# Interface mutations in a minibinder designed against Cmr5

A valine at the very end of the target sequence marked this site, lying on a loop-like tail beside a helical surface of aromatic and charged residues. The target was the CRISPR type III-B/RAMP module-associated protein Cmr5 from Bacillaceae, and the binder was a 94-residue minibinder. All structures and binding effects were predicted by computation, and none was measured.

Target sequence: MKSLDAHYANIALQSIQELEKSDEAFKTSFGSLCHQFPSMVRLNGLRLTVAFYESKKENTAHARYLAGLKAALGVSISANDIPERGAEYRRMTEQALRASIWFKRYAEAILKCSPTSEPVREGDV

Starting binder: SLEEALRKAGYSAESLIRRVEELRKKLGDKSPEIREAIDELLEILRSEEPDAEEIAEKGAELFELVYDLGLIGEEFRRLMVERSKYVTAIDKAQ

A model of the two together, with the target as the first chain:
């Protein structure tokens, strides 16, 4: 694979494209989670953040986000399978944060979901 | 065939190429890096067997450049959507 970012970008874009037919409330929820996930990881750690998302029912925006993240990382991410500490935990956390940036970017660009709720940056093209 | 499968799904390299060409007219003067990324994407799309990974990679590079300049609008979104569907259709046909 030529670039890890290119891989994350491709999977994140596909994940967001799969939402095309979803209602606006679901898209808004998903976009909000895209913006919140990296902050939650930085504040609470990867394991607790994944556990929180997993505690939600299937067919929620939380479940959809985790499915996209697991696809991007190429591993099954479950709170029970995430190392509690050490180099592997730190590496997995860095990879998750790096992939989450692409989910944020595409949530903003395609779903028009902004962390400030007032996206005034509509570009010319 | 791949071409036949894509046609049945409603996608063609020509449609995507036309969108990229139209965007080149509007973005080509904004940055030499954007112009280069667009020209590289066109080269891939015009090849005999466009590779899905290369399309996705160059698409992501172009997105990053346009996004960083704050230029994303409806025309670029339509390109992103169509490109993603085209890449997915290629992967499914293979």
């Amino acid at each position: 694979m030529k670039s890890l970012d290119a891989h994350y970008a491709n999977i994140a874009l596909q994940s967001i494209q799969e939402l095309e037919k979803s209602d606006e409330a679901f898209k808004t929820s998903f976009g909000s989670l895209c913006h919140q996930f990296p902050s939650m990881v930085r504040l609470n750690g990867l394991r607790l953040t994944v556990a929180f998302y997993e505690s939600k029912k299937e067919n929620t925006a939380h479940a959809r986000y985790l499915a996209g993240l697991k696809a991007a990382l190429g591993v099954s991410i479950s709170a029970n399978d995430i190392p509690e500490r050490g180099a592997e935990y730190r590496r997995m956390t860095e990879q998750a944060l790096r992939a989450s940036i692409w989910f944020k970017r595409y949530a903003e660009a395609i779903l028009k979901c902004s962390p400030t709720s007032e996206p005034v940056r509509e570009g010319d093209v | 065939s791949l071409e036949e499968a894509l046609r049945k799904a409603g996608y063609s390299a020509e449609s995507l190429i036309r969108r990229v060409e139209e965007l080149r007219k509007k973005l080509g003067d904004k940055s030499p890096e954007i112009r280069e990324a667009i020209d590289e994407l066109l080269e891939i799309l015009r090849s005999e067997e466009p590779d899905a990974e290369e399309i996705a990679e160059k698409g992501a590079e172009l997105f990053e450049l346009v996004y960083d300049l704050g230029l994303i609008g409806e025309e670029f979104r339509r390109l992103m959507v169509e490109r993603s569907k085209y890449v997915t259709a290629i992967d499914k046909a293979q």

In the starting model, binder helices 4 and 5 lay against the target helices. Their connecting loop ran along the tail, where binder L23, K26 and L27 from helix 2 also met target V125. Below, residues belong to the binder unless labelled as the target's, and each mutant is compared with the current lead from which it was made.

## 1. I72H

I72H made predicted binding much weaker. In the connecting loop, I72 had formed a backbone hydrogen bond with target G123, whereas the mutant could not be placed reliably. Histidine offers the same backbone groups, so its shape or polarity may have unsettled the loop.

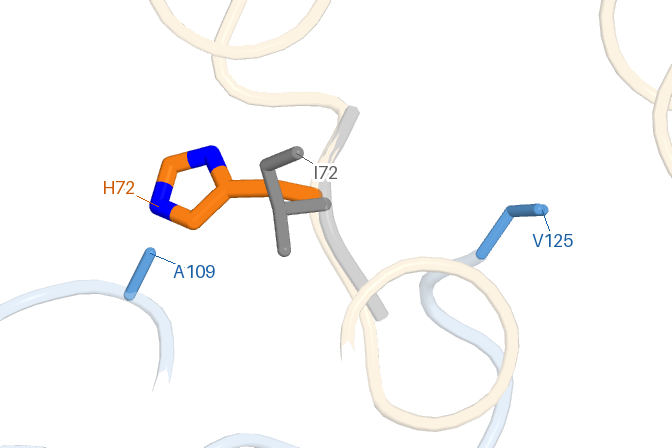
I72H near target A109 and V125, with the old side chain in gray, the new one in orange and target residues in blue. The close-ups each come from a single predicted structure, whose polar contacts are dashed; the text counts only contacts that most of the models share.

## 2. G73D

With G73D, the modelled interface deteriorated sharply. The glycine's backbone bond to target V125 disappeared, and aspartate found no lasting partner. K26, L27 and L71 also lost hold of that valine, suggesting that a side chain here disturbed the seating of the tail.

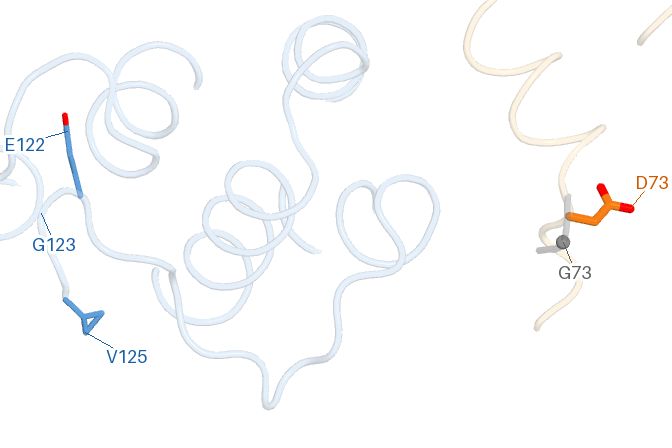
G73D with target E122, G123 and V125.

## 3. I72T

Predicted binding was far weaker for I72T. The loop had been bonded to the backbone of target G123, but no dependable complex emerged with threonine. Since threonine is branched like isoleucine but smaller and more polar, branching alone appeared insufficient.

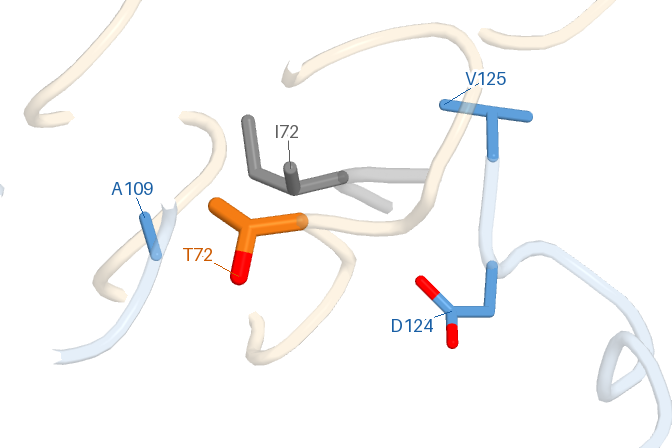
I72T beside target A109, D124 and V125.

## 4. I72K and E74I

Together, I72K and E74I greatly weakened predicted binding. I72 had bonded to target G123, while E74, at the start of helix 5, had made a salt bridge with target K112 and a backbone bond with target V125. The mutant's placement was uncertain, and the two effects could not be separated.

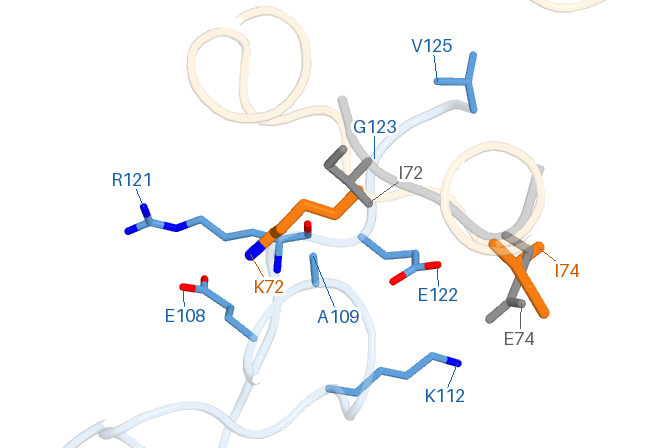
I72K and E74I laid onto the earlier design's pose, near target K112, E122, G123 and V125.

## 5. A60G and R77M

The modelled interface deteriorated severely with A60G and R77M. A60 in helix 4 had only grazed target A9, W102 and Y106. R77 in helix 5 had bonded to the backbone of target A109 and paired with target E122. No reliable arrangement remained. Methionine cannot reproduce those polar interactions, and glycine can destabilize a helix, so either mutation could have contributed.

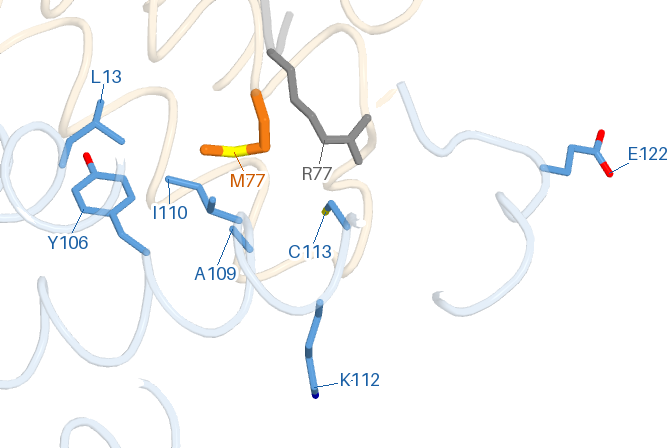
R77M among target A109, I110, K112 and E122.

## 6. E64M and T88K

E64M with T88K gave stronger predicted binding, and this mutant became the current lead. In helix 4, methionine gave up the glutamate's salt bridge with target R105 but rested against both that residue and target W102. In helix 5, lysine replaced the threonine's faint contact with target Q14 by a salt bridge to target E18. E61 also gained contact with target M1. Nonpolar packing beside the tryptophan and the new charge pair were both plausible contributors.

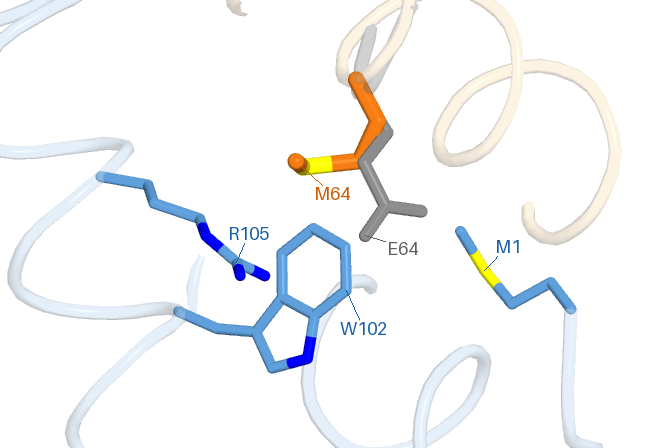
E64M with target M1, W102 and R105.

## 7. Y67L and K85Y

Combining Y67L and K85Y left predicted binding much weaker. Y67 in helix 4 had lain against target R105 and hydrogen-bonded to target E108, while K85 in helix 5 had touched target Q17 and paired with target E20. The mutant had no well-defined placement, perhaps reflecting the loss of the ring at 67, the charge at 85, or both.

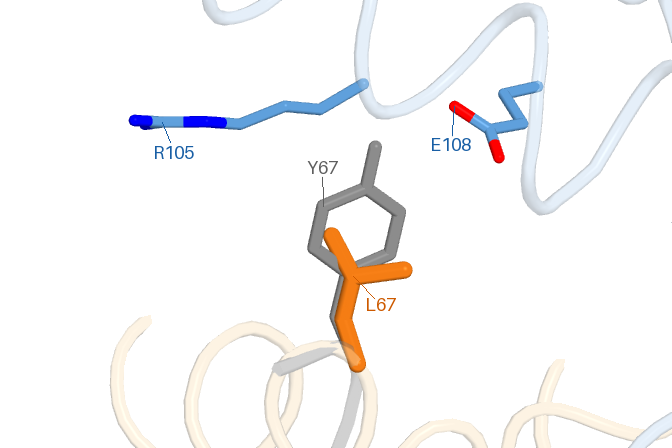
Y67L laid onto the earlier design's pose, beside target R105 and E108.

## 8. G73F and R77L

G73F and R77L caused a large deterioration of the modelled interface. G73 had bonded to target V125, and R77 to target A109 and E122, but the new contacts could not be assigned with confidence. A ring may have crowded the loop, and leucine lacked the arginine's charge and side-chain hydrogen-bond donors.

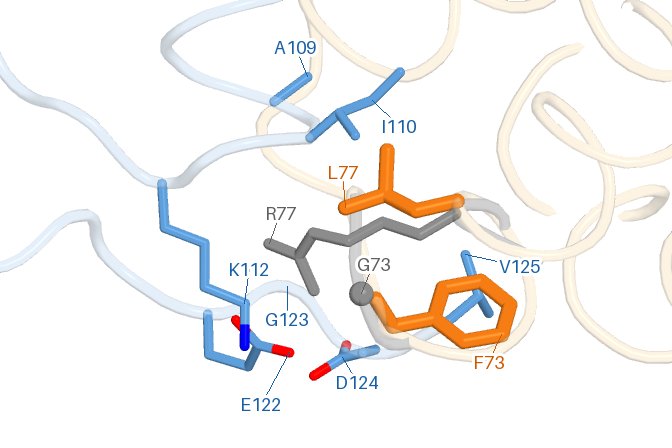
G73F and R77L laid onto the earlier design's pose, near target A109, K112, E122 and V125.

## 9. G73V

G73V weakened predicted binding greatly. Valine touched target E122, but the backbone bond to target V125 was lost, as were the contacts of L23, K26 and L27 with that residue. Charged and nonpolar replacements had now both displaced tail contacts, pointing to a need for glycine's small size or backbone freedom.

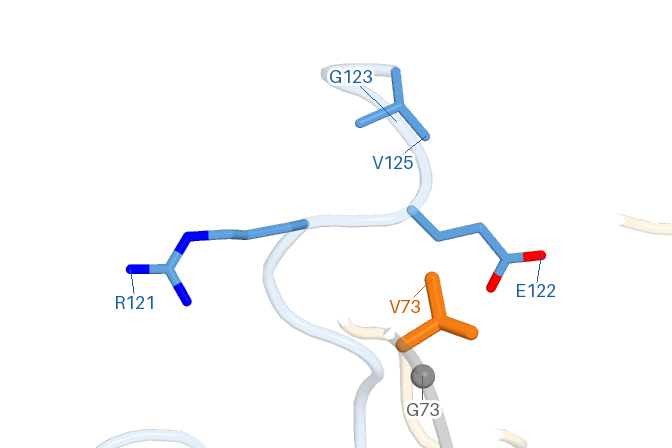
G73V with target R121, E122, G123 and V125.

## 10. V81I

The modelled interface improved with V81I, which joined E64M and T88K in the current lead. Valine in helix 5 had scarcely reached target Q17 and E20, whereas isoleucine settled against target Q17. R77 also gained contact with target I110. The extra carbon probably filled space between the helices while preserving a branched, nonpolar side chain.

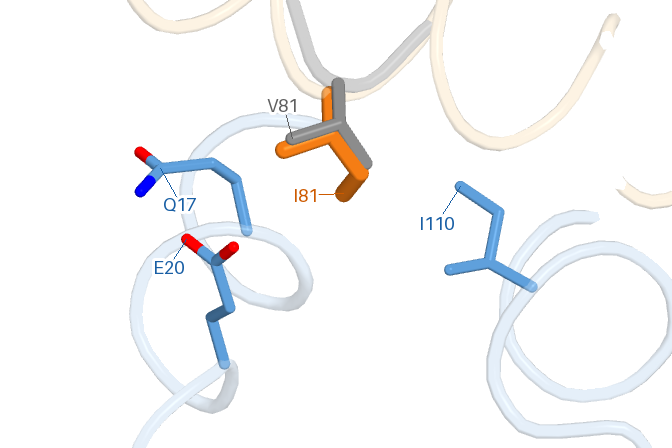
V81I near target Q17, E20 and I110.

## 11. Y67F and K85E

Predicted binding became far weaker with Y67F and K85E. Phenylalanine stayed against target R105 and E108 but lost the hydrogen bond to the latter and the contact with target A109. E85 hydrogen-bonded to target Q17, but the salt bridge to target E20 was gone. L71 and I72 also lost backbone bonds to the tail. Charge reversal near an acidic partner was a plausible cause, though this pair alone could not establish it.

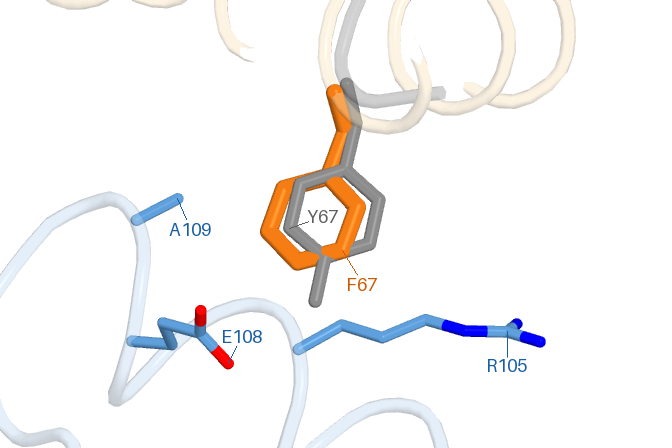
Y67F with target R105, E108 and A109.

## 12. D51N

D51N left predicted binding essentially unchanged and was not retained. Neither aspartate nor asparagine at this loop position engaged the target consistently, which probably explained why removing the charge mattered little.

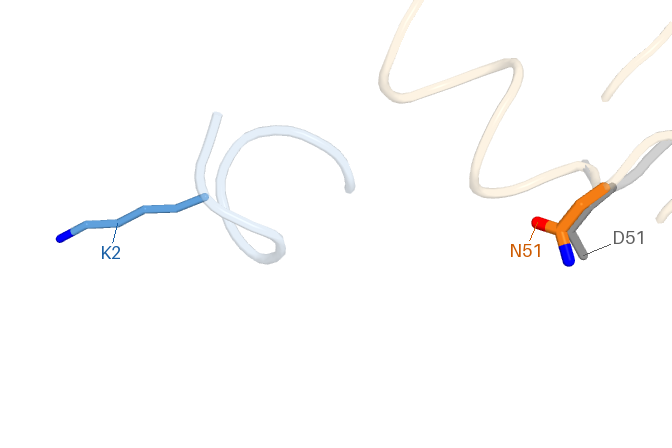
D51N with target K2.

## 13. E53Q and E75L

The modelled interface was comparable with E53Q and E75L, and the current lead stayed in place. Position 53 in helix 4, previously without a regular partner, now brushed target S3. Leucine in helix 5 made fuller contact with target V125 than glutamate had, and L71 came against target D124. These added contacts brought no evident benefit.

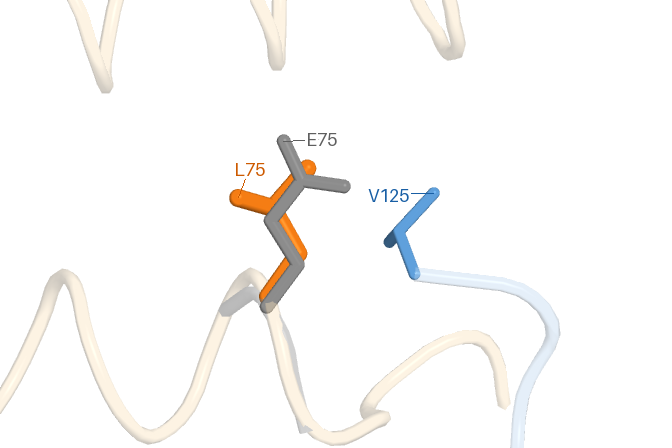
E75L beside target V125.

## 14. E74R

E74R had little effect on predicted binding and was not carried forward. Glutamate had paired with target K112 while sitting near the like-charged target E122. Arginine instead made backbone hydrogen bonds with target E122 and V125, and L71, R77 and I81 gained contacts. These changes may have offset the lost salt bridge.

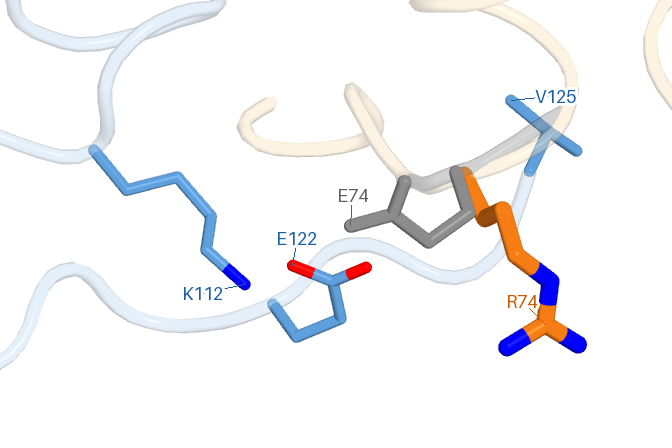
E74R among target K112, E122 and V125.

## 15. Y67F

Y67F alone left predicted binding about the same, so the current lead kept tyrosine. The ring still lay against target R105, E108 and A109, and the hydroxyl's bond to target E108 appeared dispensable. This implicated K85E, alone or in combination, in the large loss seen for mutant 11.

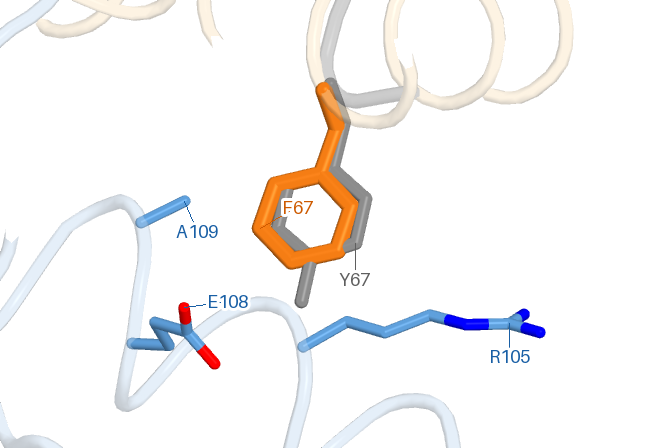
Y67F beside target R105, E108 and A109.

## 16. L27Y and K88V

The modelled interface deteriorated with L27Y and K88V. Tyrosine in helix 2 lost the leucine's contact with target V125, while K26 lost its own and L71 lost its backbone bonds to the tail. Valine at 88 touched target Q14 in place of the salt bridge to target E18. Either a looser tail or the missing charge pair could have been responsible.

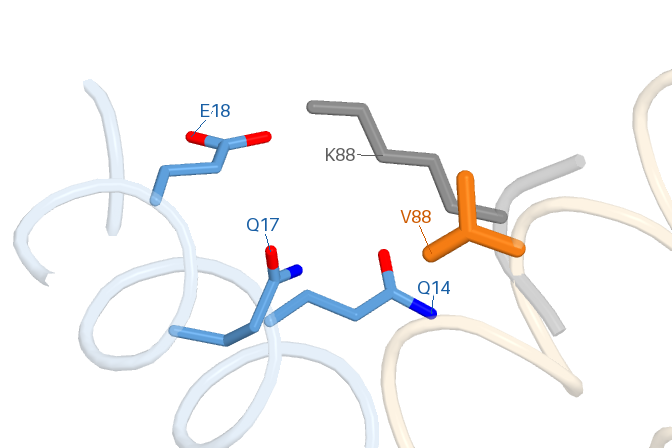
K88V near target Q14, Q17 and E18.

## 17. E53Q

Predicted binding held level with E53Q, which was not adopted. Neither side chain kept in contact with the target. Taken with mutant 13, this suggested that E53Q and E75L were each roughly neutral.

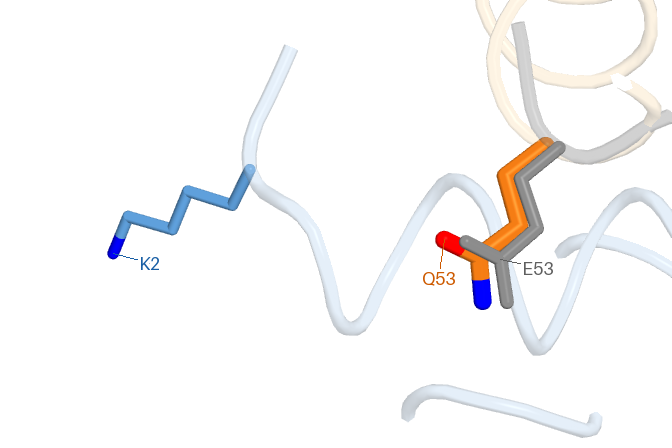
E53Q with target K2.

## 18. A60I and E75L

A60I with E75L gave weaker predicted binding and was not kept. Isoleucine pressed against target A6, A9 and W102, where alanine had only skimmed the surface, and E57 lost contact with target A6. L75 gained packing and a backbone bond with target V125, and K30 paired with target D124. The mostly added contacts did not explain the decline. Because E75L had been tolerated in mutant 13, bulk at 60 was the likelier cause, although A60I was not examined alone.

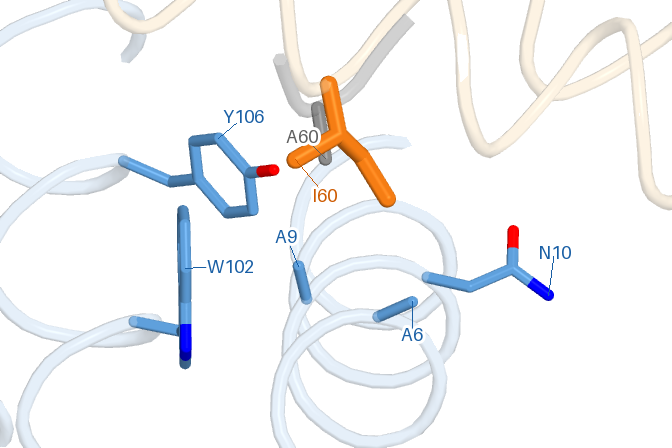
A60I among target A6, A9, W102 and Y106.

## Final design and preferences of the site

The best design was mutant 10, carrying E64M, V81I and T88K. Its predicted binding was much stronger than that of the starting binder, and its interface was modelled with confidence.

Final binder: SLEEALRKAGYSAESLIRRVEELRKKLGDKSPEIREAIDELLEILRSEEPDAEEIAEKGAELFMLVYDLGLIGEEFRRLMIERSKYVKAIDKAQ

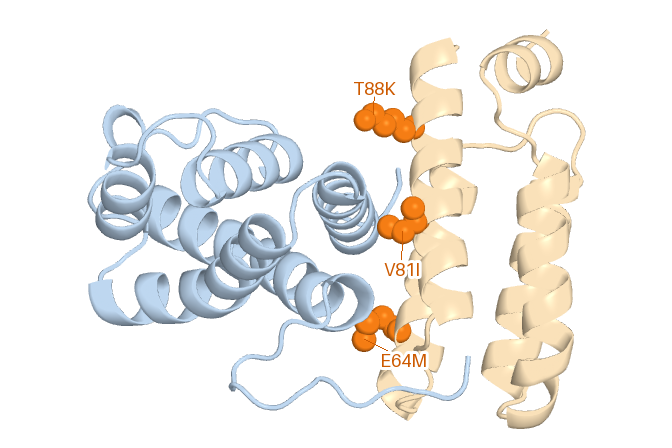
The final complex, with the target in pale blue, the binder in pale orange and side chains that differ from the start as orange spheres.

At the target's tail, the predictions favored backbone hydrogen bonds from a loop retaining isoleucine at 72 and glycine at 73, with L23, K26, L27 and F76 gathered around target V125. Every mutant altering 72 or 73 had much weaker predicted binding.

On the helical surface, they favored F63, M64 and an aromatic ring at 67 over the patch around target W102, R105 and A109. M80 covered target L13, Y106 and I110, and isoleucine was preferred to valine at 81, against target Q17. Positive side chains at 77, 85 and 88 met target E122, E20 and E18, respectively, although these positions and 64 were changed only in double mutants, and 63 and 80 were never varied.

The predictions thus argued against disturbing the loop and, more tentatively, against removing those positive charges or replacing L27 or the small A60. Positions 51, 53, 74 and 75 tolerated D51N, E53Q, E74R and E75L without a predicted gain.